# Designing a nanobody against a PqqD family protein

The target was a PqqD family protein from Pseudomonadota.

Target sequence: MDGFMNAVTRFHRPRWVIARVIDDKTVLYQADSGEVFYLEGTAVAMWRWIAERDDFTMDDLAQAMSAAFAGDPDQMRAEIKTFIDDLVEQSLLHIGEAAACR

Starting nanobody, numbered sequentially along the chain: EVQLQASGGGLVQPGGSLRLSCAASGIRFGSYTFSWYRQAPGKQREVVATILPSGSTNYQDSVEGRFTISRDMAKNTVYLQMNSLKPEDTAVYFCNARHIHFKGREYWGQGTQVTVSS

Backbone model:
């Protein structure tokens, strides 16, 4: 079932993704594809939180964003899922356990 | 490959209706804000209607109440229902998709001509 990938699934940043903060902008570079991604809006805050951790679950991020931002909880969770899916699609995040401290 | 295919334009009398369609392929539909723009001869391209991933909509004042933007998530298609058309609505209409998280990741469809002639 597609839904079981949500709350218990762990995500981590692959080592070939490079992040730069330039003039308060967040730029991600995927070294394998050569693509550059310019984050904007709530994506900047979400990535900043992700960058401080070795791995995380969707619930971890949702909890952090709910504490930091007011708004409809269901809409926020949908946006977080969309963001995570977008990052995984572009290989800016990977699915899997960081079983050892990576 | 991302493609936006706009269609549904044509010639219509004042007071008539048209429905434009914008079929999107190669994207995760919920990751984009979709807009319809129009450009009349000799004028700058202007936004007409926008629909966000939440379903929230915004309209240019001159079309509010007459035009309705909508989407079918299952068909990856955005629509513009245009009612009570006026000659000043004559323009080439373009659909646009802008990624909500990645700045500058934006796609345009080819234009479809709408002509309102008395």

All structures, and all verdicts on whether a substitution strengthened, weakened or maintained binding, came from computation rather than measurement.

## CDR3 and its neighbors in CDR1 and CDR2

The first mutant, H99W/R105E in CDR3, had much weaker predicted binding than the starting design. The binder's H99 had hydrogen-bonded to the target's D86, while R105 had formed a salt bridge with target E35 and rested against F37. The mutant could not be placed reliably on the target. A bulky indole at 99 and a negative charge facing E35 were both plausible causes.

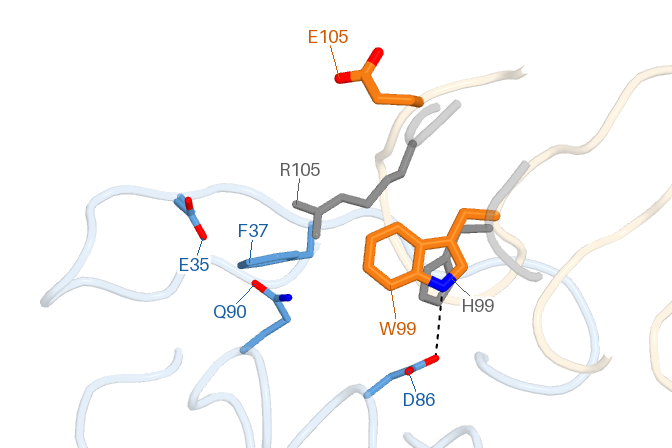
H99W/R105E near target E35, F37, D86 and Q90, with old side chains in gray, new ones in orange and target residues in blue. These views use one predicted model apiece and draw its polar contacts as dashes; the text follows the consensus of the predictions, so the two can differ.

S31Q/I100L was predicted to diminish binding sharply. In CDR1, S31 had donated a hydrogen bond to the target's D86, whereas I100 in CDR3 had only grazed target E40 and T82. With no dependable model of this complex, the cause stayed uncertain, though glutamine may have been too long to replace serine's short-range bond.

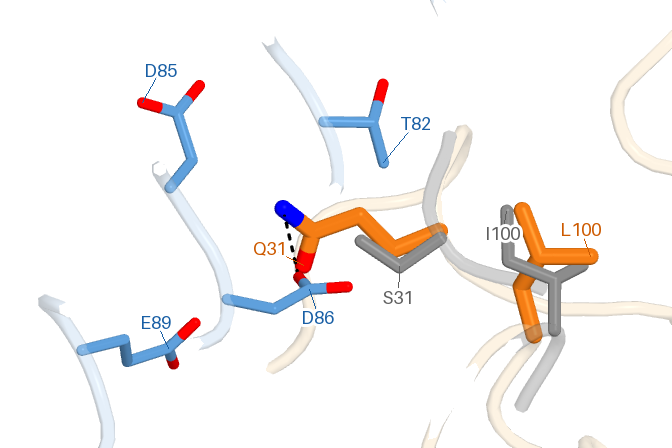
S31Q/I100L beside target T82, D85, D86 and E89.

With L52T/I100Q, predicted binding was stronger. Position 52 in CDR2 made no consistent contact with either side chain, but the amide of Q100 hydrogen-bonded to the target's T82. Next door, the binder's H101 shifted from target T82 and D86 toward M46 and E79, hydrogen-bonding to the latter, and binder R28 lost a bond to the backbone of target D85. This mutant became the working design.

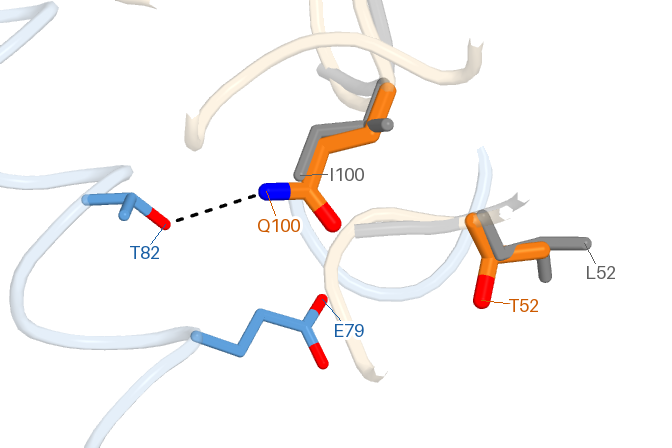
L52T/I100Q, shown with target E79 and T82.

G30T/S31L, both in CDR1, made predicted binding far weaker. G30 had merely brushed the target's T82, and S31 had supplied the hydroxyl that bonded to target D86. No trustworthy arrangement emerged for the mutant. Leucine cannot hydrogen-bond through its side chain, which may have mattered, but so may the branched threonine replacing a flexible glycine.

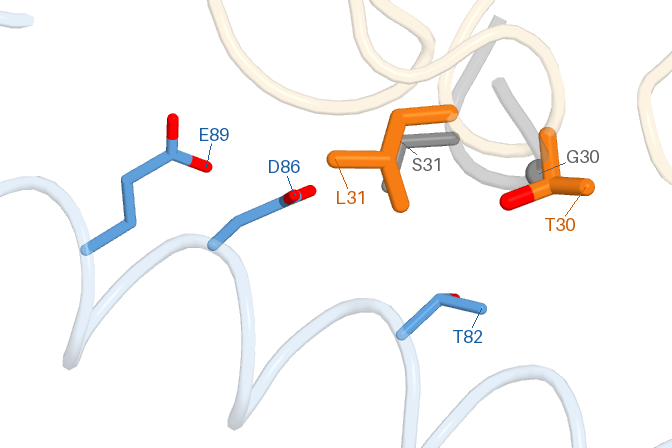
G30T/S31L near target T82, D86 and E89.

S31Y alone was predicted to diminish binding greatly. Again the complex could not be modelled with confidence. Tyrosine has a hydroxyl too, but carries it at the far end of a ring, so the result suggested that bonding to the target's D86 from this position depended on a short side chain.

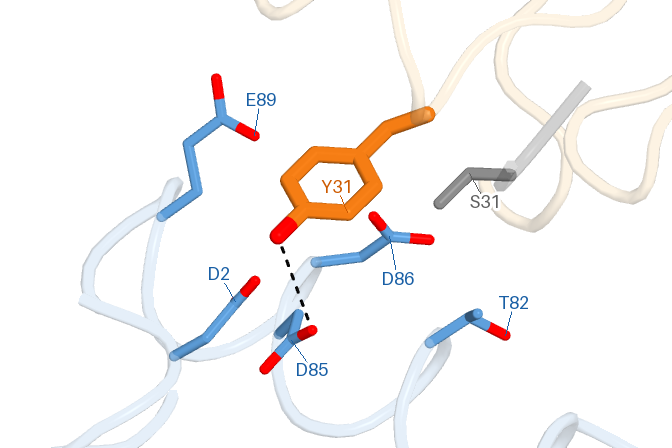
S31Y with target D2, T82, D85, D86 and E89.

## CDR3 along the target's strands and helices

K103E was predicted to boost binding. The binder's K103 had sat close to another positive charge, K25 on a target strand. Glutamate turned that repulsion into a salt bridge while keeping the backbone hydrogen bond to target Y38 and the contacts with Y38 and E40. The new pairing apparently outweighed having the acidic E40 nearby, and E103 joined the working design.

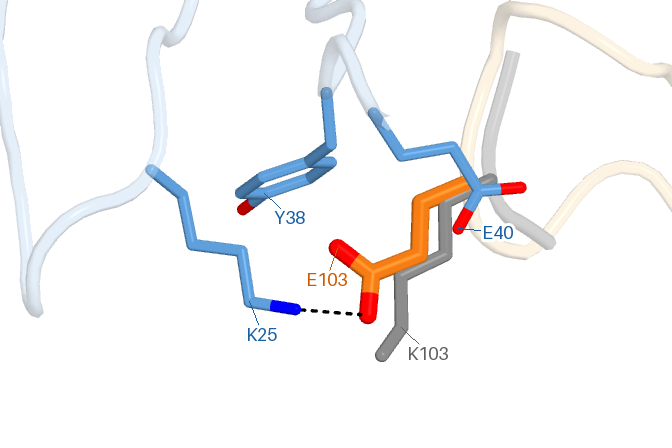
K103E among target K25, Y38 and E40.

Reverting with Q100I gave weaker predicted binding. Both side chains touched the target only lightly here, and the earlier bond from Q100 to T82 was not evident. The clearer change was in binder H101, which left target M46 and E79 and returned to T82 and D86, while binder F102 gained contact with target Q90. This single substitution supported glutamine's share in the earlier gain, perhaps through how it positioned its neighbor.

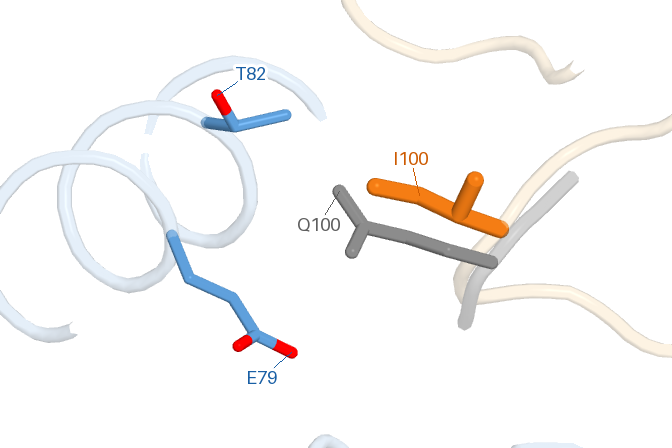
Q100I next to target E79 and T82.

Predicted binding was stronger for G30S/H101F. Position 30 still only skimmed the target's T82. Like histidine, F101 bonded through its backbone to target E40 and lay against the helical residues A43, M46, E79 and F83. It gave up the hydrogen bond to E79 but added contact with T82, and binder F102 reached target Q90. A nonpolar ring probably suited this largely hydrophobic pocket, although the substitutions were not separated. Both entered the working design.

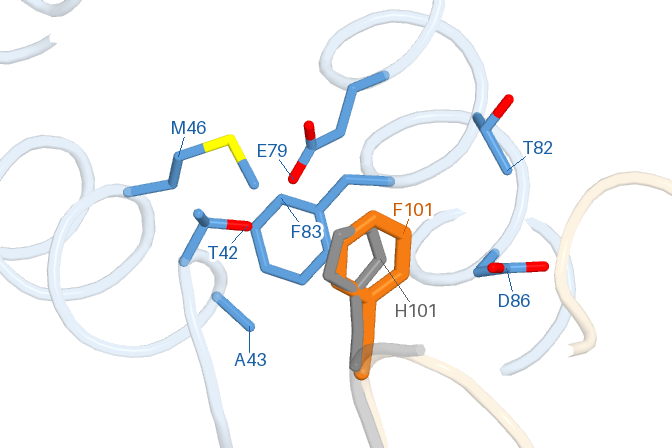
H101F among target T42, A43, M46, E79, T82, F83 and D86.

Q100P/E103K left predicted binding much weaker. Proline lost glutamine's light contacts with target E79 and T82, and lysine replaced the salt bridge to target K25 with a repulsion. New contacts from binder R28 to target E89 and binder P53 to target T82 did not compensate. Proline also restricts the backbone, which could have strained the loop just before F101.

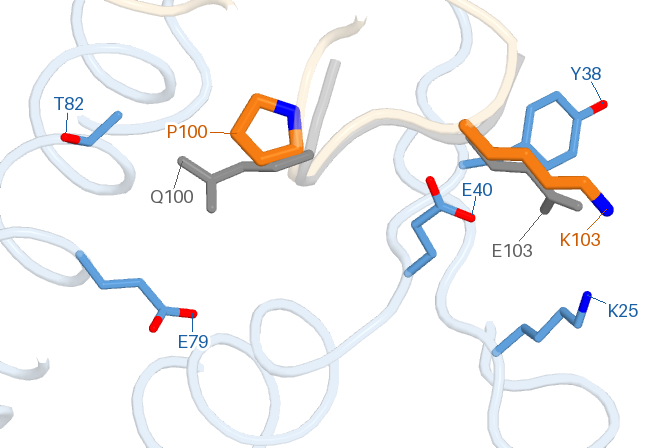
Q100P/E103K with target K25, Y38, E40, E79 and T82.

F101W/F102W was predicted to diminish binding severely. W101 gained a hydrogen bond to the target's D86 but lost T82. F102 had nestled among target F37, L39, D86, L87 and Q90, and W102 exchanged Q90 for F83 and L92. Elsewhere, binder H99 lost its bond to D86, R105 left F37, and R28 shifted its packing from D85 to E89. The larger rings seemed to make room at their neighbors' expense.

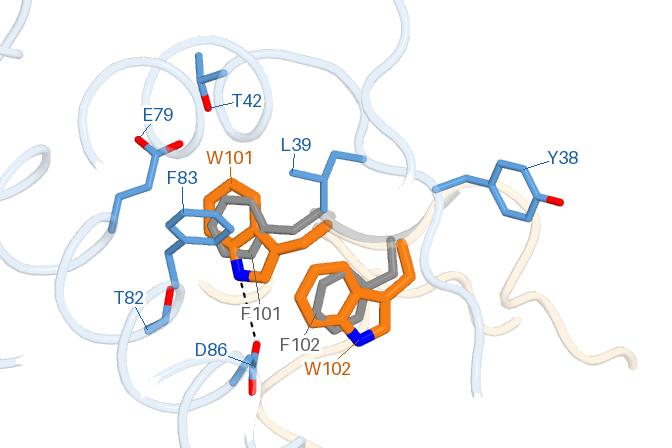
F101W/F102W near target Y38, L39, T42, E79, T82, F83 and D86.

F101W/R105H also had far weaker predicted binding. W101 again bonded to the target's D86, but this time lost the backbone hydrogen bond to E40 as well as contact with T82. H105 still leaned on target F37, yet the shorter, mostly neutral histidine made no salt bridge with E35. Either substitution could have been responsible.

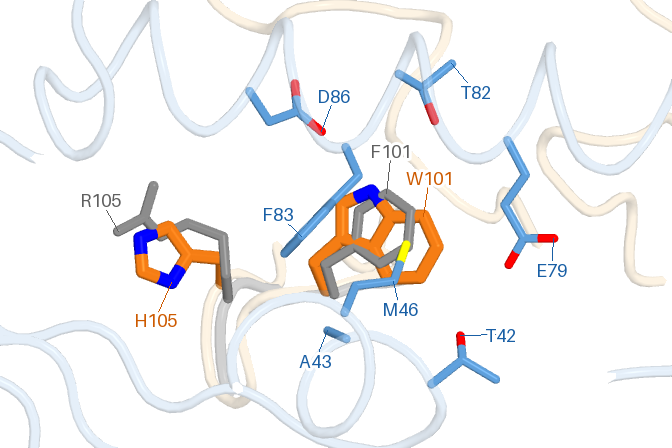
F101W/R105H, shown with target T42, A43, M46, E79, T82, F83 and D86.

## The acidic helix and both ends of CDR3

For S31R, predicted binding was much weaker. The new contacts looked attractive: in place of serine's hydrogen bond to target D86, arginine formed salt bridges with D85 and D86 and bonded to the backbone of T82. However, binder R28 no longer rested against D85. Crowding between the arginines was possible, but the contacts did not fully explain so large a loss.

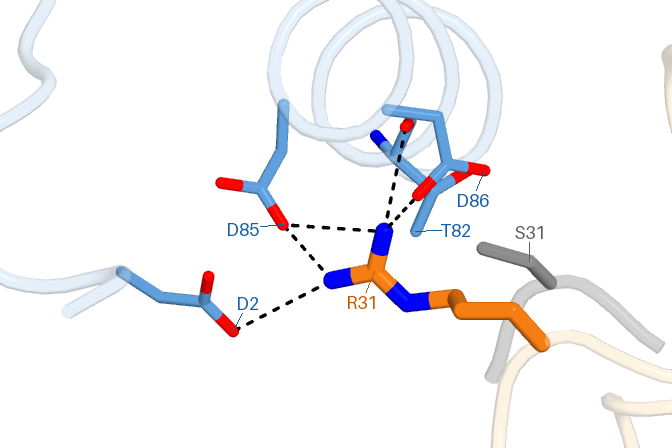
S31R beside target D2, T82, D85 and D86.

S31G/E103D was predicted to diminish binding markedly. Glycine lost the hydrogen bond to the target's D86 and kept only faint contact there. Aspartate retained the salt bridge to target K25 and the backbone bond to Y38, though it no longer packed against K25. The missing serine hydroxyl seemed the likelier cause, suggesting that smallness alone was not enough at 31, but neither substitution was tested alone.

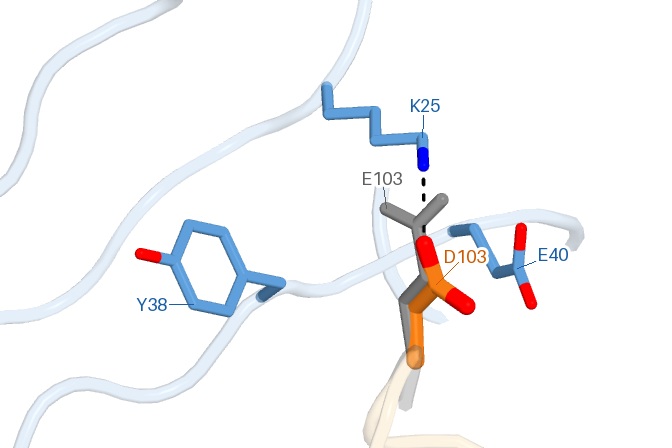
E103D with target K25, Y38 and E40.

R98K left predicted binding essentially unchanged. At the base of CDR3, arginine and lysine each just brushed the target's E40. The swap preserved the positive charge at a position with little direct contact, and the working design kept R98.

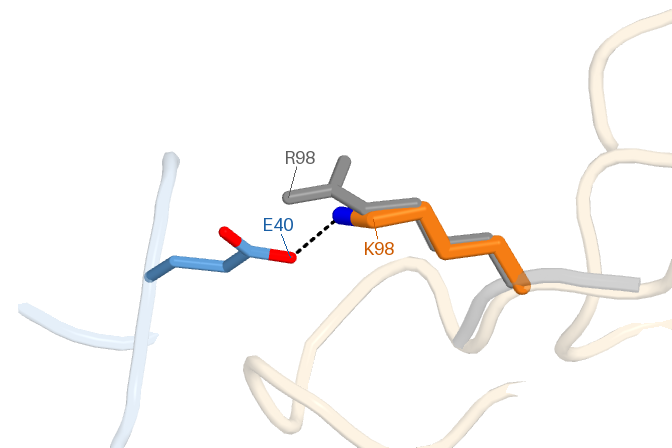
R98K near target E40.

With S30Y/F101K, predicted binding became far weaker. Y30 had no more hold on the target's T82 than serine had. K101 kept the backbone bond to target E40 and formed a salt bridge with E79, but lost T82, while binder F102 lost target Q90. Placing a charge against target A43, M46 and F83 probably cost more than the salt bridge returned, although the tyrosine may have contributed.

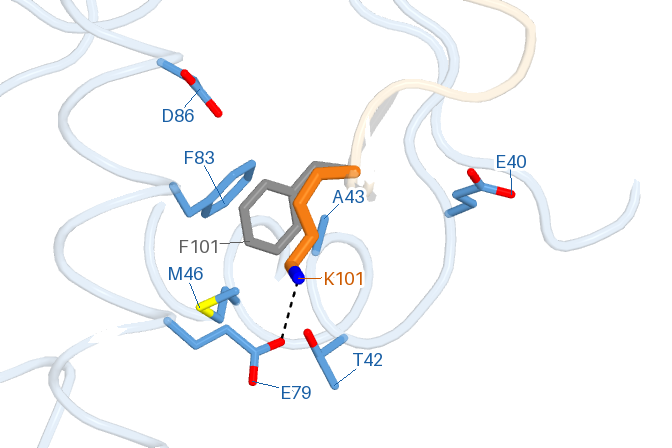
F101K among target E40, T42, A43, M46, E79, F83 and D86.

R28H in CDR1 was predicted to diminish binding. Arginine had lain along the target's D85, hydrogen-bonded to its backbone and formed salt bridges with D86 and E89. Histidine managed only a hydrogen bond to D86. It presumably lacked both the reach and the steady positive charge needed to span this acidic face of the helix.

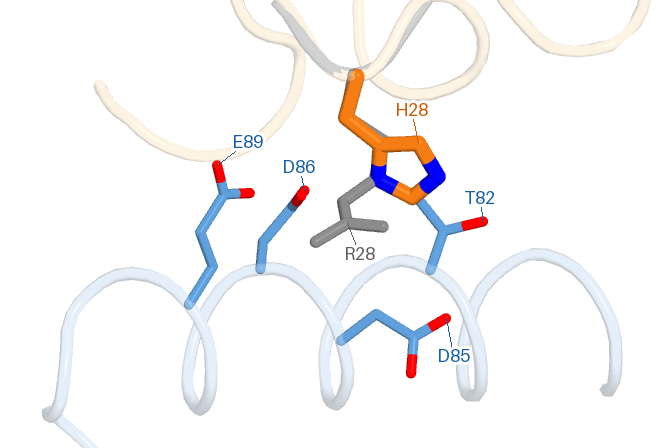
R28H facing target T82, D85, D86 and E89.

E103K on its own left predicted binding about the same. The salt bridge to the target's K25 disappeared, but the backbone bond to Y38 and the contacts with Y38 and E40 remained, and lysine was not close to K25 in this model. Glutamate's earlier advantage therefore seemed to depend on context, and proline became the likelier cause of the loss in Q100P/E103K. The working design retained E103.

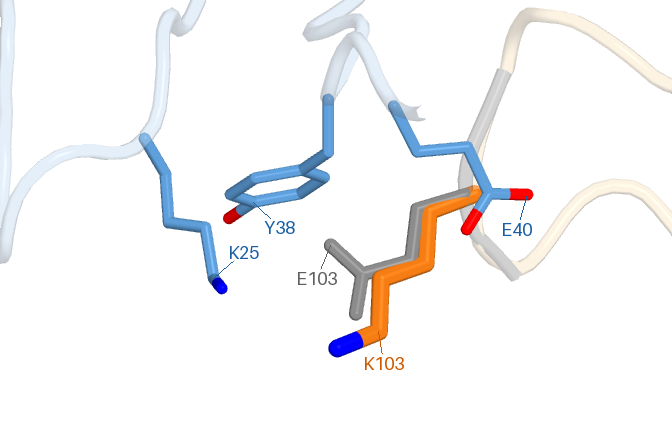
E103K beside target K25, Y38 and E40.

R28Y produced much weaker predicted binding. Tyrosine hardly reached the target's D86 and replaced none of arginine's salt bridges or its bond to the backbone of D85. A new contact between binder S54 and target Q75 did not make up for this. As with histidine, a ring appeared to be a poor substitute for a long, charged side chain.

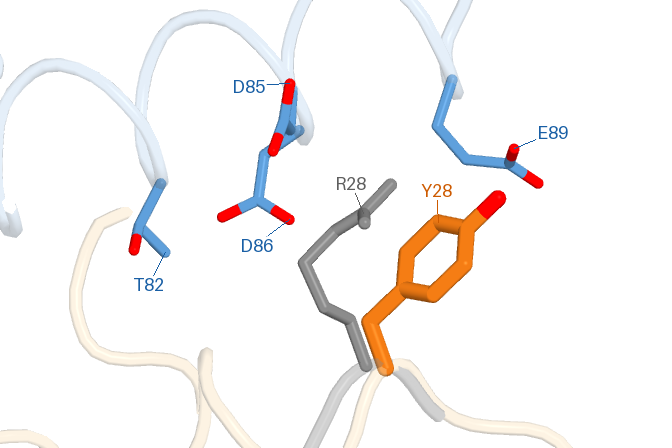
R28Y with target T82, D85, D86 and E89.

R28F/S31H was predicted to diminish binding substantially. F28 lay against the target's E89 but made none of arginine's polar interactions. H31 preserved a hydrogen bond to target D86 and pressed against T82 and D86. Losing R28 could have accounted for the result, given the single mutants there, so the effect of H31 remained unresolved.

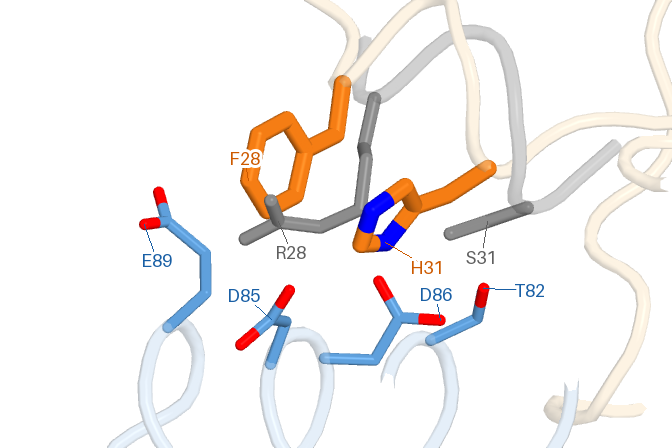
R28F/S31H near target T82, D85, D86 and E89.

## The interface as a whole

The best design carried G30S/L52T/I100Q/H101F/K103E. Its predicted binding was far stronger than that of the starting nanobody, and its interface was modelled with confidence.

Final sequence: EVQLQASGGGLVQPGGSLRLSCAASGIRFSSYTFSWYRQAPGKQREVVATITPSGSTNYQDSVEGRFTISRDMAKNTVYLQMNSLKPEDTAVYFCNARHQFFEGREYWGQGTQVTVSS

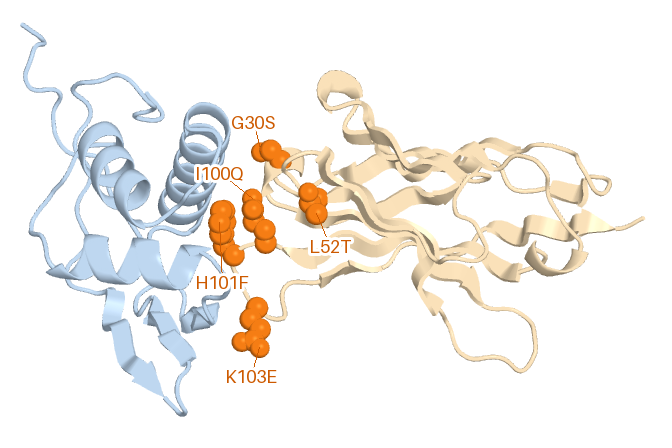
The final complex, with the target in pale blue, the binder in pale orange and side chains that differ from the start as orange spheres.

Along the target's acidic helix at D85, D86 and E89, the predictions favored a long, positive arginine at binder position 28 and a small hydrogen-bonding serine at 31. H99 also bonded to D86, though it was never changed alone. Every mutant that replaced R28 or S31 fared worse, even when it added salt bridges.

In the center, they favored phenylalanine at binder position 101, against target A43, M46 and F83, and at 102, against target F37, L39 and L87. Glutamine was preferred to isoleucine at 100. Mutants with proline at 100, lysine at 101 or tryptophan in the central positions all did badly, though each carried a second substitution.

Along the strands and adjoining loop, the favored designs kept backbone hydrogen bonds from binder 101 and 103 to target E40 and Y38, with R105 paired to target E35. Glutamate at 103 suited target K25, but lysine did about as well in the final design, and position 98 accepted either arginine or lysine. Overall, the predictions favored moderately sized aromatic rings in the center and well-placed polar groups around them, and disfavored extra bulk or charge that displaced existing contacts.